# Nanobody edits against Coenzyme PQQ synthesis D

The target is Coenzyme PQQ synthesis D from Gloeothece.

Target sequence: MLFKFRSDIKLYKFEDLGIVLDETKETCYILNQTATWLLSMMSEFVTLEDLSTLAKQKYQTETKDNIFFEIQEIMRYLSERNIIEVKFCGD

Starting nanobody, numbered sequentially along the chain: QVQLVESGGGSVQAGGSLRLSCAASGQTYSLHVMGWFRQAPGKEREGVAALSLKSGEPYYADSVKGRFTVSLDNAKNTVYLQMNSLKPEDTALYYCAAFGSIEDNPQGQEFEVYWGQGTQVTVSA

The two are predicted to dock like this:
């Protein structure tokens, strides 16, 4: 399964905050630092394993026992709100 | 339902200061965040600073951290952007935005966005 940030909406990054804006609907989502970072790693189609590897590398100085679960919860949140595209293919 | 009026833009030499204001009116009780965005010619719009209206916590883009300060006058529903140590690369059209709760969405993470018309900031070398 492959994941990508939708190209028709915008992510605005601040230090510890992200704002995803769909200007056609005049709505937005406010994201924490981890969700904002994950979303910025999805400019091209990537796997969950790719994201998990990048997250472990970025947050290695923090307690990482639950980093995988945090990633899965964030990905579920983004998918449920159609912030990311989900592609099922032979890869 | 919410109207935003920006003011305080203008021209200044590098190293100078400006203070932008954004007055919110209408159904302002629903607002959770107010912030500043900017767009330079030929560039994408970017976030500058944001302020939680619930906690008072400010957030800054890396490019302005330490030089810009966002603040709130609660009595006037007005957010300010104090811009110090201005550089030519700060030249842009600055927009105020406000983010308010959607009444039928109690989960609290989806918001309506309201935009101001923009105010020009020009910084000369």
């Amino acid at each position: 399964m492959l994941f990508k940030f939708r190209s028709d909406i915008k992510l605005y990054k601040f230090e510890d905050l992200g704002i995803v804006l769909d200007e056609t609907k005049e709505t937005c989502y406010i994201l924490n630092q981890t969700a904002t970072w994950l979303l910025s790693m999805m400019s091209e189609f990537v796997t969950l394993e790719d994201l998990s590897t990048l997250a472990k590398q970025k947050y290695q100085t923090e307690t990482k026992d639950n980093i995988f679960f945090e990633i899965q919860e964030i990905m579920r949140y983004l998918s449920e709100r159609n912030i990311i595209e989900v592609k099922f293919c032979g890869d | 339902q919410v109207q935003l009026v920006e003011s305080g833009g203008g021209s200044v030499q590098a190293g100078g200061s400006l203070r932008l204001s954004c007055a919110a009116s209408g159904q302002t009780y629903s607002l959770h965040v107010m912030g500043w965005f900017r767009q330079a010619p030929g560039k994408e719009r970017e976030g500058v600073a944001a302020l939680s209206l619930k906690s008072g916590e400010p957030y800054y883009a890396d490019s302005v951290k330490g030089r810009f300060t966002v603040s709130l006058d609660n009595a006037k529903n007005t957010v300010y952007l104090q811009m110090n140590s201005l550089k030519p690369e700060d030249t842009a059209l600055y927009y105020c935005a406000a983010f308010g709760s959607i009444e039928d969405n109690p989960q609290g993470q989806e918001f309506e966005v309201y935009w101001g018309q923009g105010t020009q900031v020009t910084v000369s070398a």

All structures and outcomes described here are computed predictions, not measurements, and real binding may differ.

## A to S at position 50

Serine at this CDR2 position is expected to reduce affinity sharply, and the starting nanobody remains the parent sequence. The alanine rests against target F14, whereas the edited nanobody cannot be placed reliably on the target. A hydroxyl may be poorly tolerated beside this nonpolar ring.

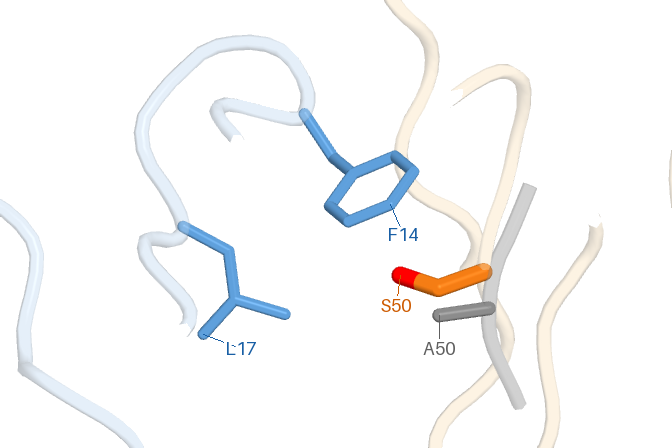
A to S at position 50 near target F14 and L17, with the old side chain gray, the new one orange and target residues blue. In every panel, a dashed line is a polar contact in that particular model; the text goes by what most predictions agree on, which may be fewer bonds.

## Y to P at position 59, E to V at 110 and F to L at 111

These edits together rank lower than the parent sequence and are dropped. In CDR2, tyrosine lies against target D16 and L17, but proline only grazes D16. In CDR3, V110 still meets target Y29, and L111 keeps the contacts with target C28 and I30. Lost packing at position 59 is a plausible cause, though it is not isolated.

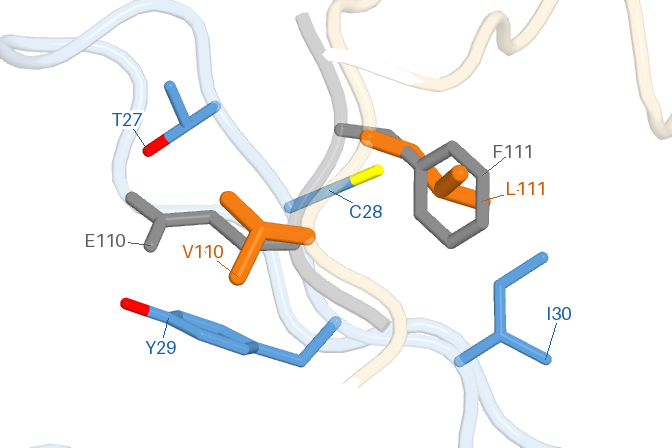
F to L at position 111 and E to V at 110, beside target T27 to I30.

## F to P at position 99, Q to H at 109 and F to Y at 111

The calculation disfavors this CDR3 combination, so it is not kept. The nanobody sits differently: residue 99 moves from target I19 and C28 to Y12 and F14, and residue 109 leaves target Y77. Residue 111 trades target C28 and I30 for a hydrogen bond to the K13 backbone. With so much rearranged, no single edit can be blamed.

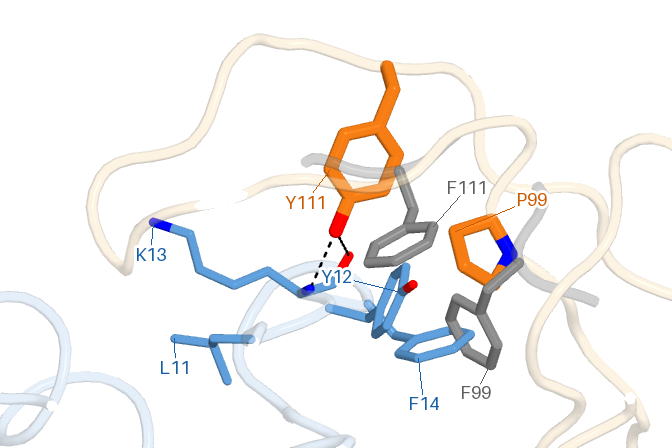
F to Y at position 111 and F to P at 99 near target L11 to F14, with the old binder overlaid on the new pose.

## F to I at position 111

Isoleucine here is predicted to diminish binding and is discarded. Phenylalanine contacts target C28 and I30 while its backbone hydrogen-bonds to that of C28. Isoleucine retains only the C28 packing, and binder E110 loses target Y29, although binder Y59 gains target F14. The shorter, branched side chain may seat this part of CDR3 less well.

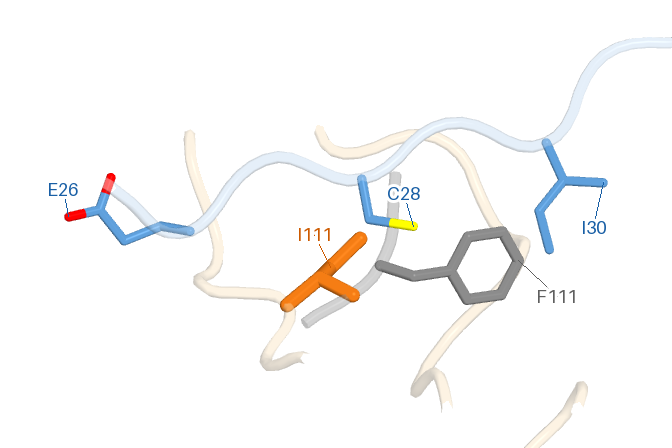
F to I at position 111, with target E26, C28 and I30.

## Y to R at position 59, S to L at 101 and E to L at 110

Arginine in CDR2 with two leucines in CDR3 gives a large predicted gain, and this variant becomes the parent sequence. Where tyrosine simply lay against target D16 and L17, R59 forms a salt bridge with D16 and runs along F14, E15 and L17. A long, positive side chain seems well matched to this acidic and hydrophobic patch.

Binder L110 keeps the contact with target Y29, and residue 101 has no stable partner before or after. Binder residues 106 to 108 gain hydrogen bonds to target N32 and Y77, while some packing against target C28 and L21 is lost. The individual contributions cannot be separated.

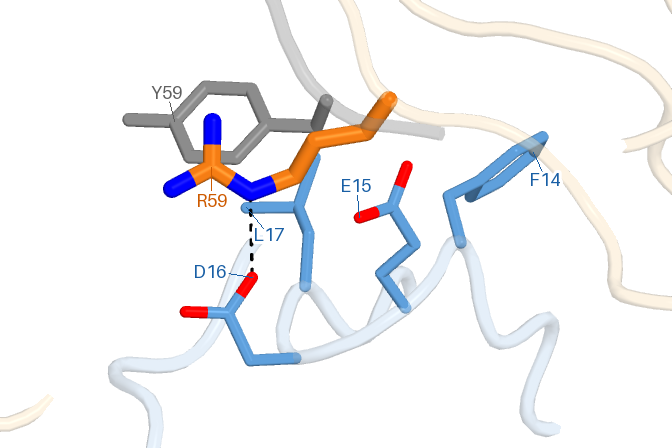
Y to R at position 59, beside target F14 to L17.

## F to L at position 99

Leucine at this CDR3 position is expected to enhance affinity and is carried forward. The side chain keeps target C28 and exchanges I19 for I30, while binder Q107 loses a hydrogen bond to target N32. A smaller, more flexible hydrophobic group may fit these target strands better than the ring.

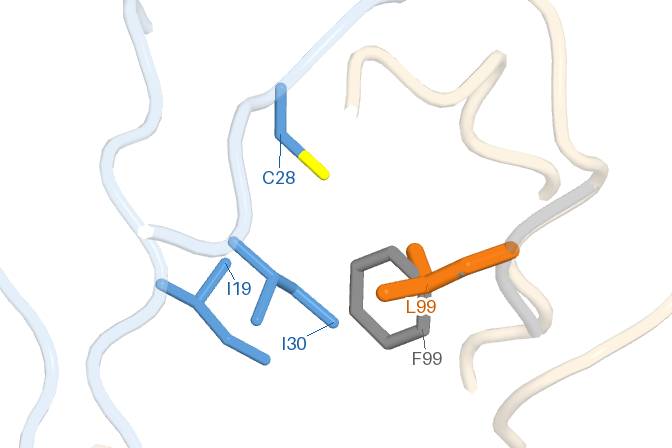
F to L at position 99, with target I19, C28 and I30.

## P to Y at position 58, N to S at 105 and G to L at 108

This step ranks far lower, leaving the parent sequence unchanged. Residue 58 in CDR2 only brushes target E15 in either form. In CDR3, S105 loses the asparagine's contact with target Y77. L108 reaches target Y29, L31, Y77 and R81 but lacks glycine's backbone hydrogen bond to Y77, which suggests that added packing need not compensate for a disturbed loop.

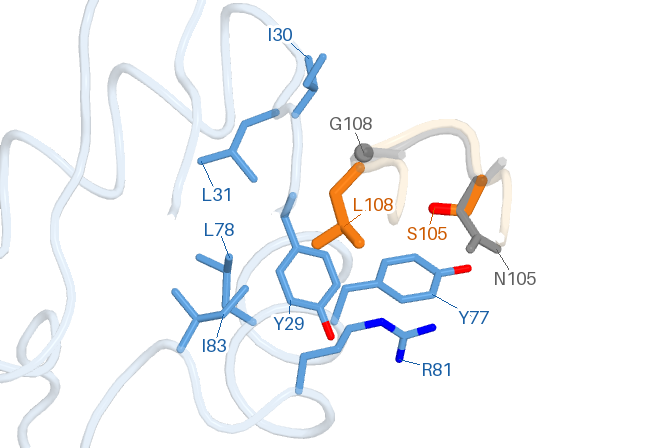
G to L at position 108 and N to S at 105, near target Y29, L31, Y77 and R81.

## P to T at position 58, L to N at 110 and V to Y at 113

A large predicted loss follows these edits, and none is retained. T58 stays marginal to target E15, and N110 puts a polar amide against target Y29 in place of leucine. In CDR3, Y113 reaches target L21 but gives up valine's backbone hydrogen bond with E26. Binder R45 also loses its bond to target K10, so several losses may contribute.

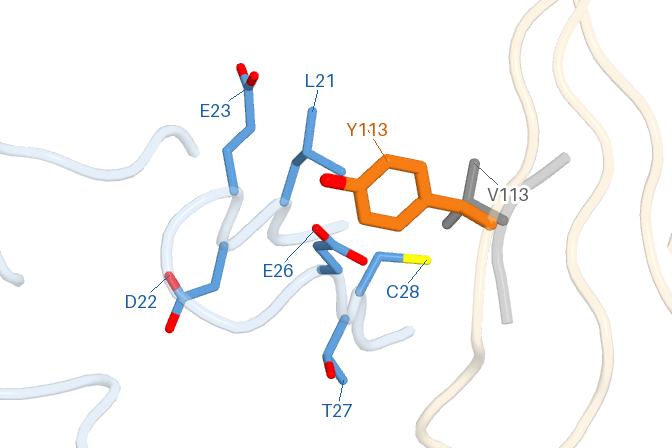
V to Y at position 113, near target L21, E26, T27 and C28.

## G to A at position 108, E to G at 112 and V to R at 113

These CDR3 edits are disfavored by the calculation and set aside. R113 adds packing against target L21 and hydrogen bonds to the E23 and K25 backbones, while G112 removes a negative charge near target E26. A108, however, replaces the hydrogen bond to target Y77 with packing against L31 and Y77. That exchange, or greater flexibility at position 112, may outweigh the additions.

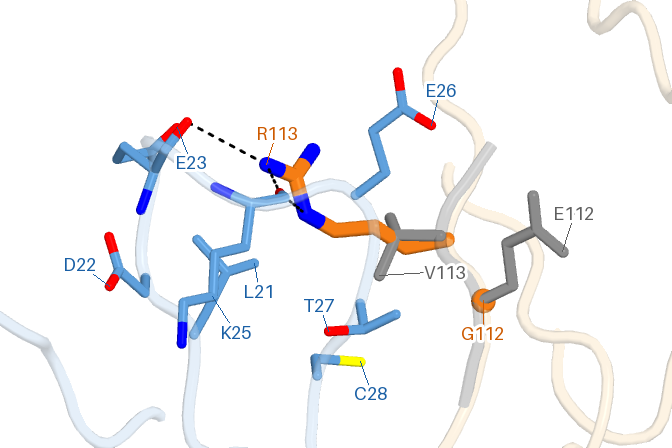
V to R at position 113 and E to G at 112, near target L21, E23, K25 and E26.

## I to T at position 102, P to N at 106 and G to A at 108

Together these CDR3 edits are predicted to diminish binding greatly, and the parent sequence stands. T102 loses a faint contact with target T27. N106 lacks proline's backbone hydrogen bond to target N32, and A108 again forfeits the one to target Y77. The loop probably depends on such bonds, although binder R45 also loses its bond to target K10.

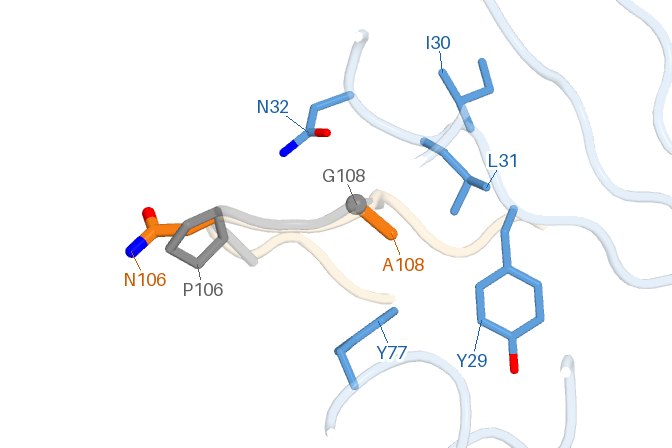
G to A at position 108 and P to N at 106, near target L31, N32 and Y77.

## E to K at position 112

Lysine at this CDR3 position leaves predicted affinity essentially unchanged and is not adopted. It converts a like-charge approach to target E26 into a salt bridge. The contacts do not explain the lack of benefit, though water can strongly screen charges at a protein surface.

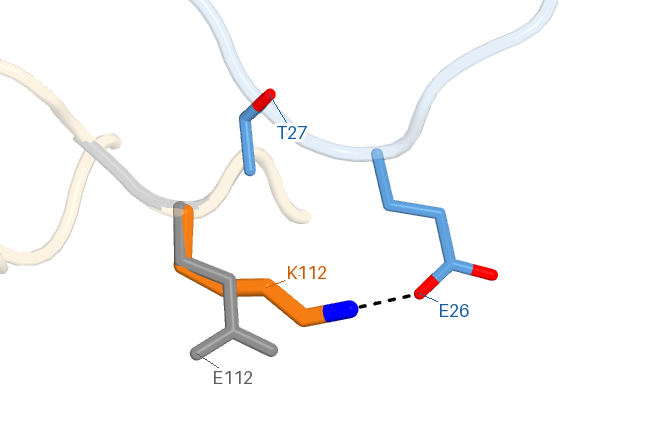
E to K at position 112, with target E26 and T27.

## R to Q at position 59, Q to L at 109 and F to Q at 111

The calculation strongly disfavors this set, which is dropped. Q59 keeps its packing but offers target D16 hydrogen bonds in place of a salt bridge. L109 and Q111 preserve backbone pairing with target I30 and C28, yet Q111 brings a polar group onto those nonpolar side chains. Binder P106 and Q107 also lose their bonds to target N32. Any of these changes could be costly.

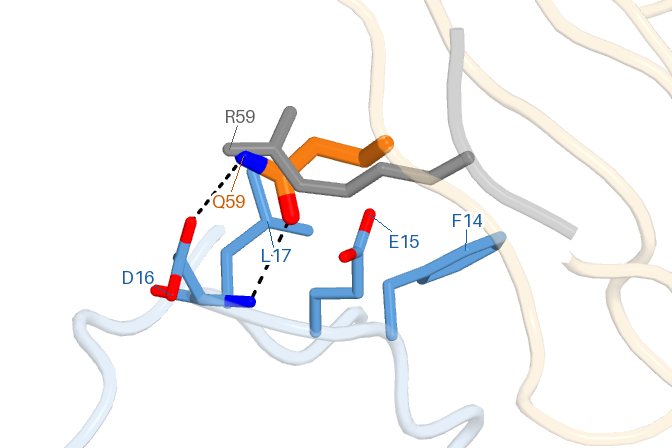
R to Q at position 59, beside target F14 to L17.

## A to M at position 50, Q to E at 107 and V to I at 113

This combination is predicted to boost binding and becomes the parent sequence. Alanine reached only target F14, whereas M50 spans F14, I19 and I30. I113 adds target L21 while preserving the backbone bond with E26. In CDR3, E107 keeps glutamine's contacts with target N32, I74 and Y77 but brings a like charge near E73. Fuller hydrophobic packing is a likely explanation, although no edit is tested alone.

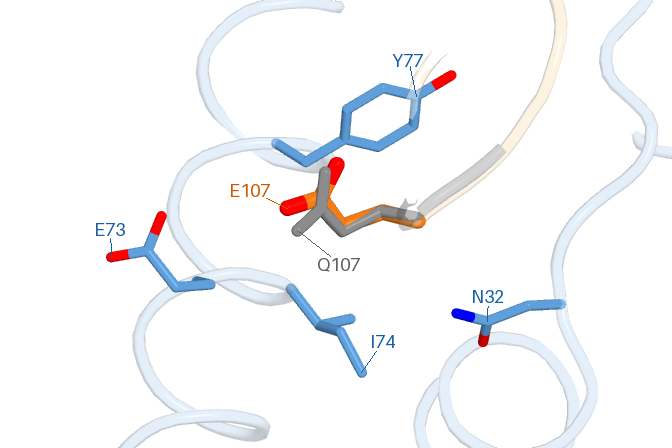
Q to E at position 107, with target N32, E73, I74 and Y77.

## P to I at position 106

With isoleucine here, the design ranks about level with the parent sequence, and proline stays. Both residues hydrogen-bond to target N32 through the backbone, so the side chain may matter little provided that bond survives.

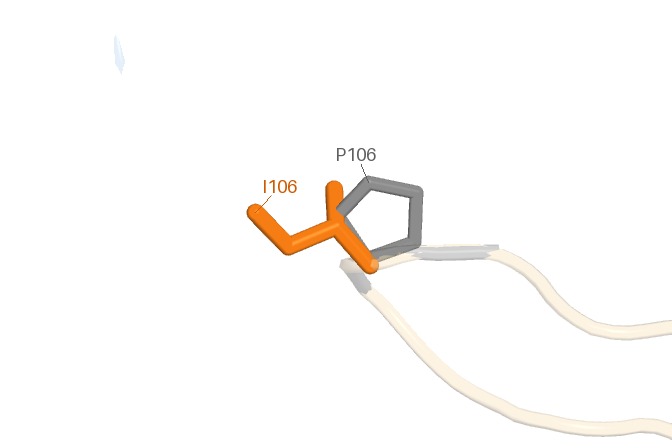
P to I at position 106, with no target residue close enough to be drawn.

## G to F at position 108

Phenylalanine in place of glycine is expected to reduce affinity and is not kept. The ring meets target L31, Y77 and L78, but the backbone bond to Y77 disappears. Binder N105 loses its bond to target R81, and binder V33 (CDR1) and M50 leave target I30. Bulk here appears to disturb contacts well beyond the loop.

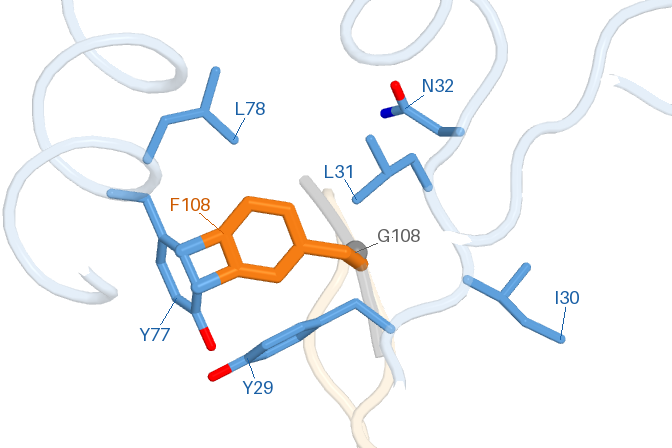
G to F at position 108, near target L31, Y77 and L78.

## P to Y at position 58, R to M at 59 and N to D at 105

The result of these edits is a predicted loss, so the parent sequence is retained. Y58 hardly reaches target E15. M59 matches arginine's packing without the salt bridge to target D16, while D105 turns a hydrogen bond with target R81 into a salt bridge. Some packing against target Y12 and I30 is also lost. The new charge pair apparently does not make up for these losses.

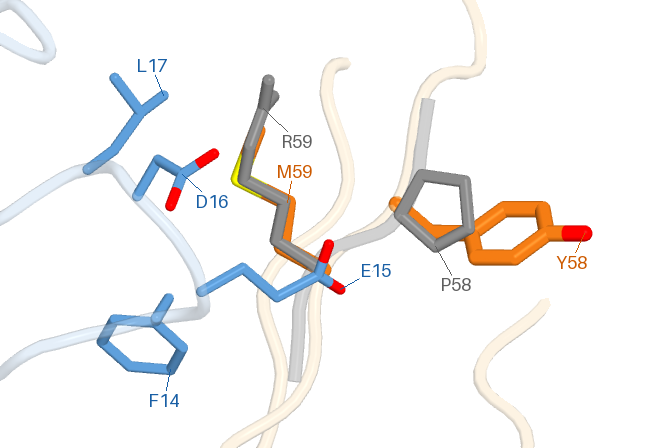
R to M at position 59 and P to Y at 58, beside target F14 to L17.

## G to Y at position 108

Tyrosine at this position ranks lower, and glycine remains. The ring lies against target Y29, Y77 and R81, again at the expense of the backbone bond to Y77. Binder N105 no longer packs against target Y77, nor binder V33 and M50 against target I30. Every replacement tried at position 108 loses the same bond, suggesting that it requires glycine's small size or backbone freedom.

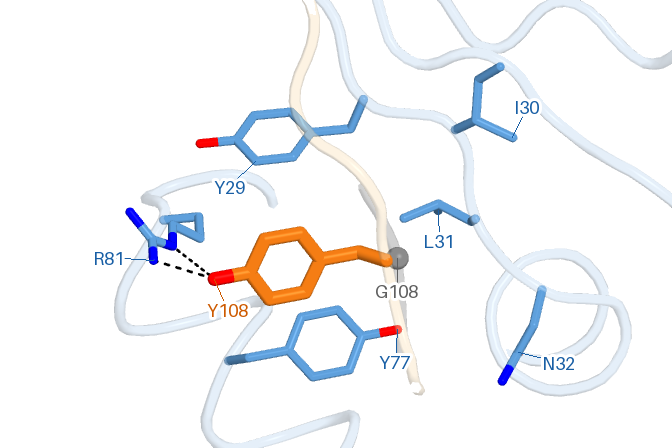
G to Y at position 108, near target Y29, Y77 and R81.

## N to I at position 105, E to H at 107 and I to L at 113

Binding is predicted to diminish with these edits, which are discarded. H107 replaces the like-charge approach to target E73 with a hydrogen bond. I105 gains target Y29 but loses the bond to R81, and L113 keeps its backbone bond but not its packing with target E26. Binder P106 and G108 lose their backbone bonds to target N32 and Y77, which may cost more than histidine recovers.

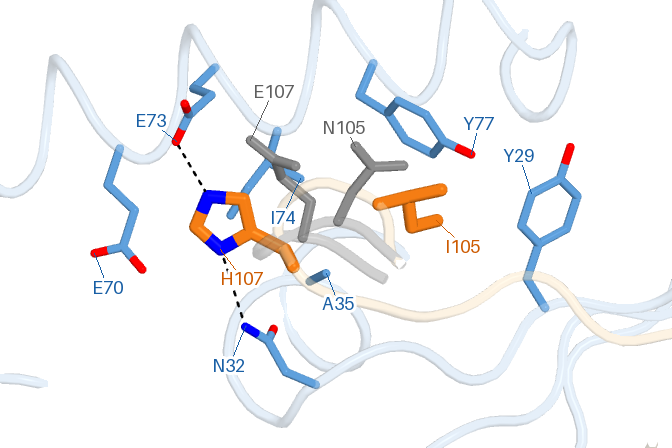
E to H at position 107 and N to I at 105, near target Y29, N32, E73 and Y77.

## R to Y at position 59, F to I at 111 and I to F at 113

This step is expected to reduce affinity substantially and is not carried forward. Y59 retains only target L17, losing F14, E15 and the D16 salt bridge. F113 still meets target L21 and C28 but loses T27 and the backbone bond with E26. I111 keeps its backbone pairing this time, so the contacts point more toward the other two edits, without isolating either.

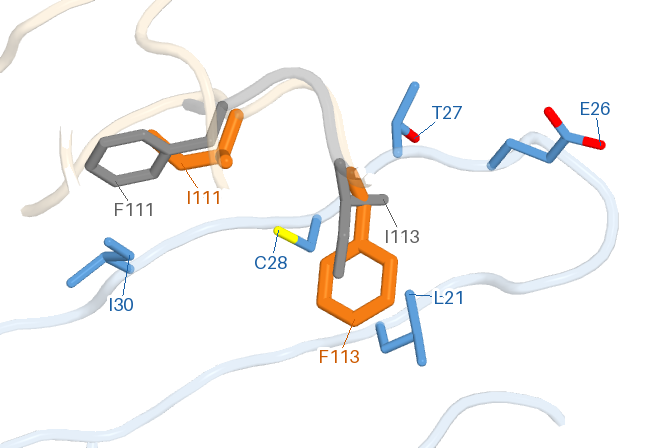
I to F at position 113 and F to I at 111, near target L21, E26, C28 and I30.

## The final design and what the predictions favor

The best design overall ranks far higher than the starting nanobody. It carries A to M at position 50, Y to R at 59, F to L at 99, S to L at 101, Q to E at 107, E to L at 110 and V to I at 113, and its interface is predicted with confidence.

Final sequence: QVQLVESGGGSVQAGGSLRLSCAASGQTYSLHVMGWFRQAPGKEREGVAMLSLKSGEPRYADSVKGRFTVSLDNAKNTVYLQMNSLKPEDTALYYCAALGLIEDNPEGQLFEIYWGQGTQVTVSA

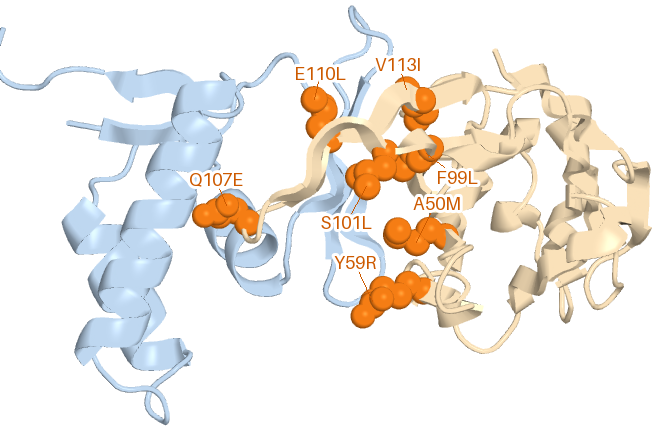
The final complex, with the target pale blue, the binder pale orange and side chains that differ from the start as orange spheres.

The predictions favor a binder that covers the target's nonpolar strand residues F14, I19, L21, C28 and I30 with hydrophobic side chains: methionine at position 50, leucine at 99, phenylalanine at 111 and isoleucine at 113, supported by V33 and framework F37 and W115. Binder L110 covers target Y29. Around this core they favor complementary charge, notably arginine at 59 against target D16, while unedited binder E44, R45, K65 and E103 pair with target K10, E23, E15 and R81, respectively. Among the retained edits, only leucine at 99 is shown to help on its own.

The predictions also favor a CDR3 whose backbone stays hydrogen-bonded to target E26, C28, I30, N32 and Y77, with glycine at position 108. Single edits argue against serine at 50, isoleucine at 111 and aromatic rings at 108, and combined edits argue less directly against rings at 113 or removing the positive charge at 59. Lysine at 112 and isoleucine at 106 make little difference. Across these steps, added side-chain packing is favored only where the backbone hydrogen bonds of CDR3 survive.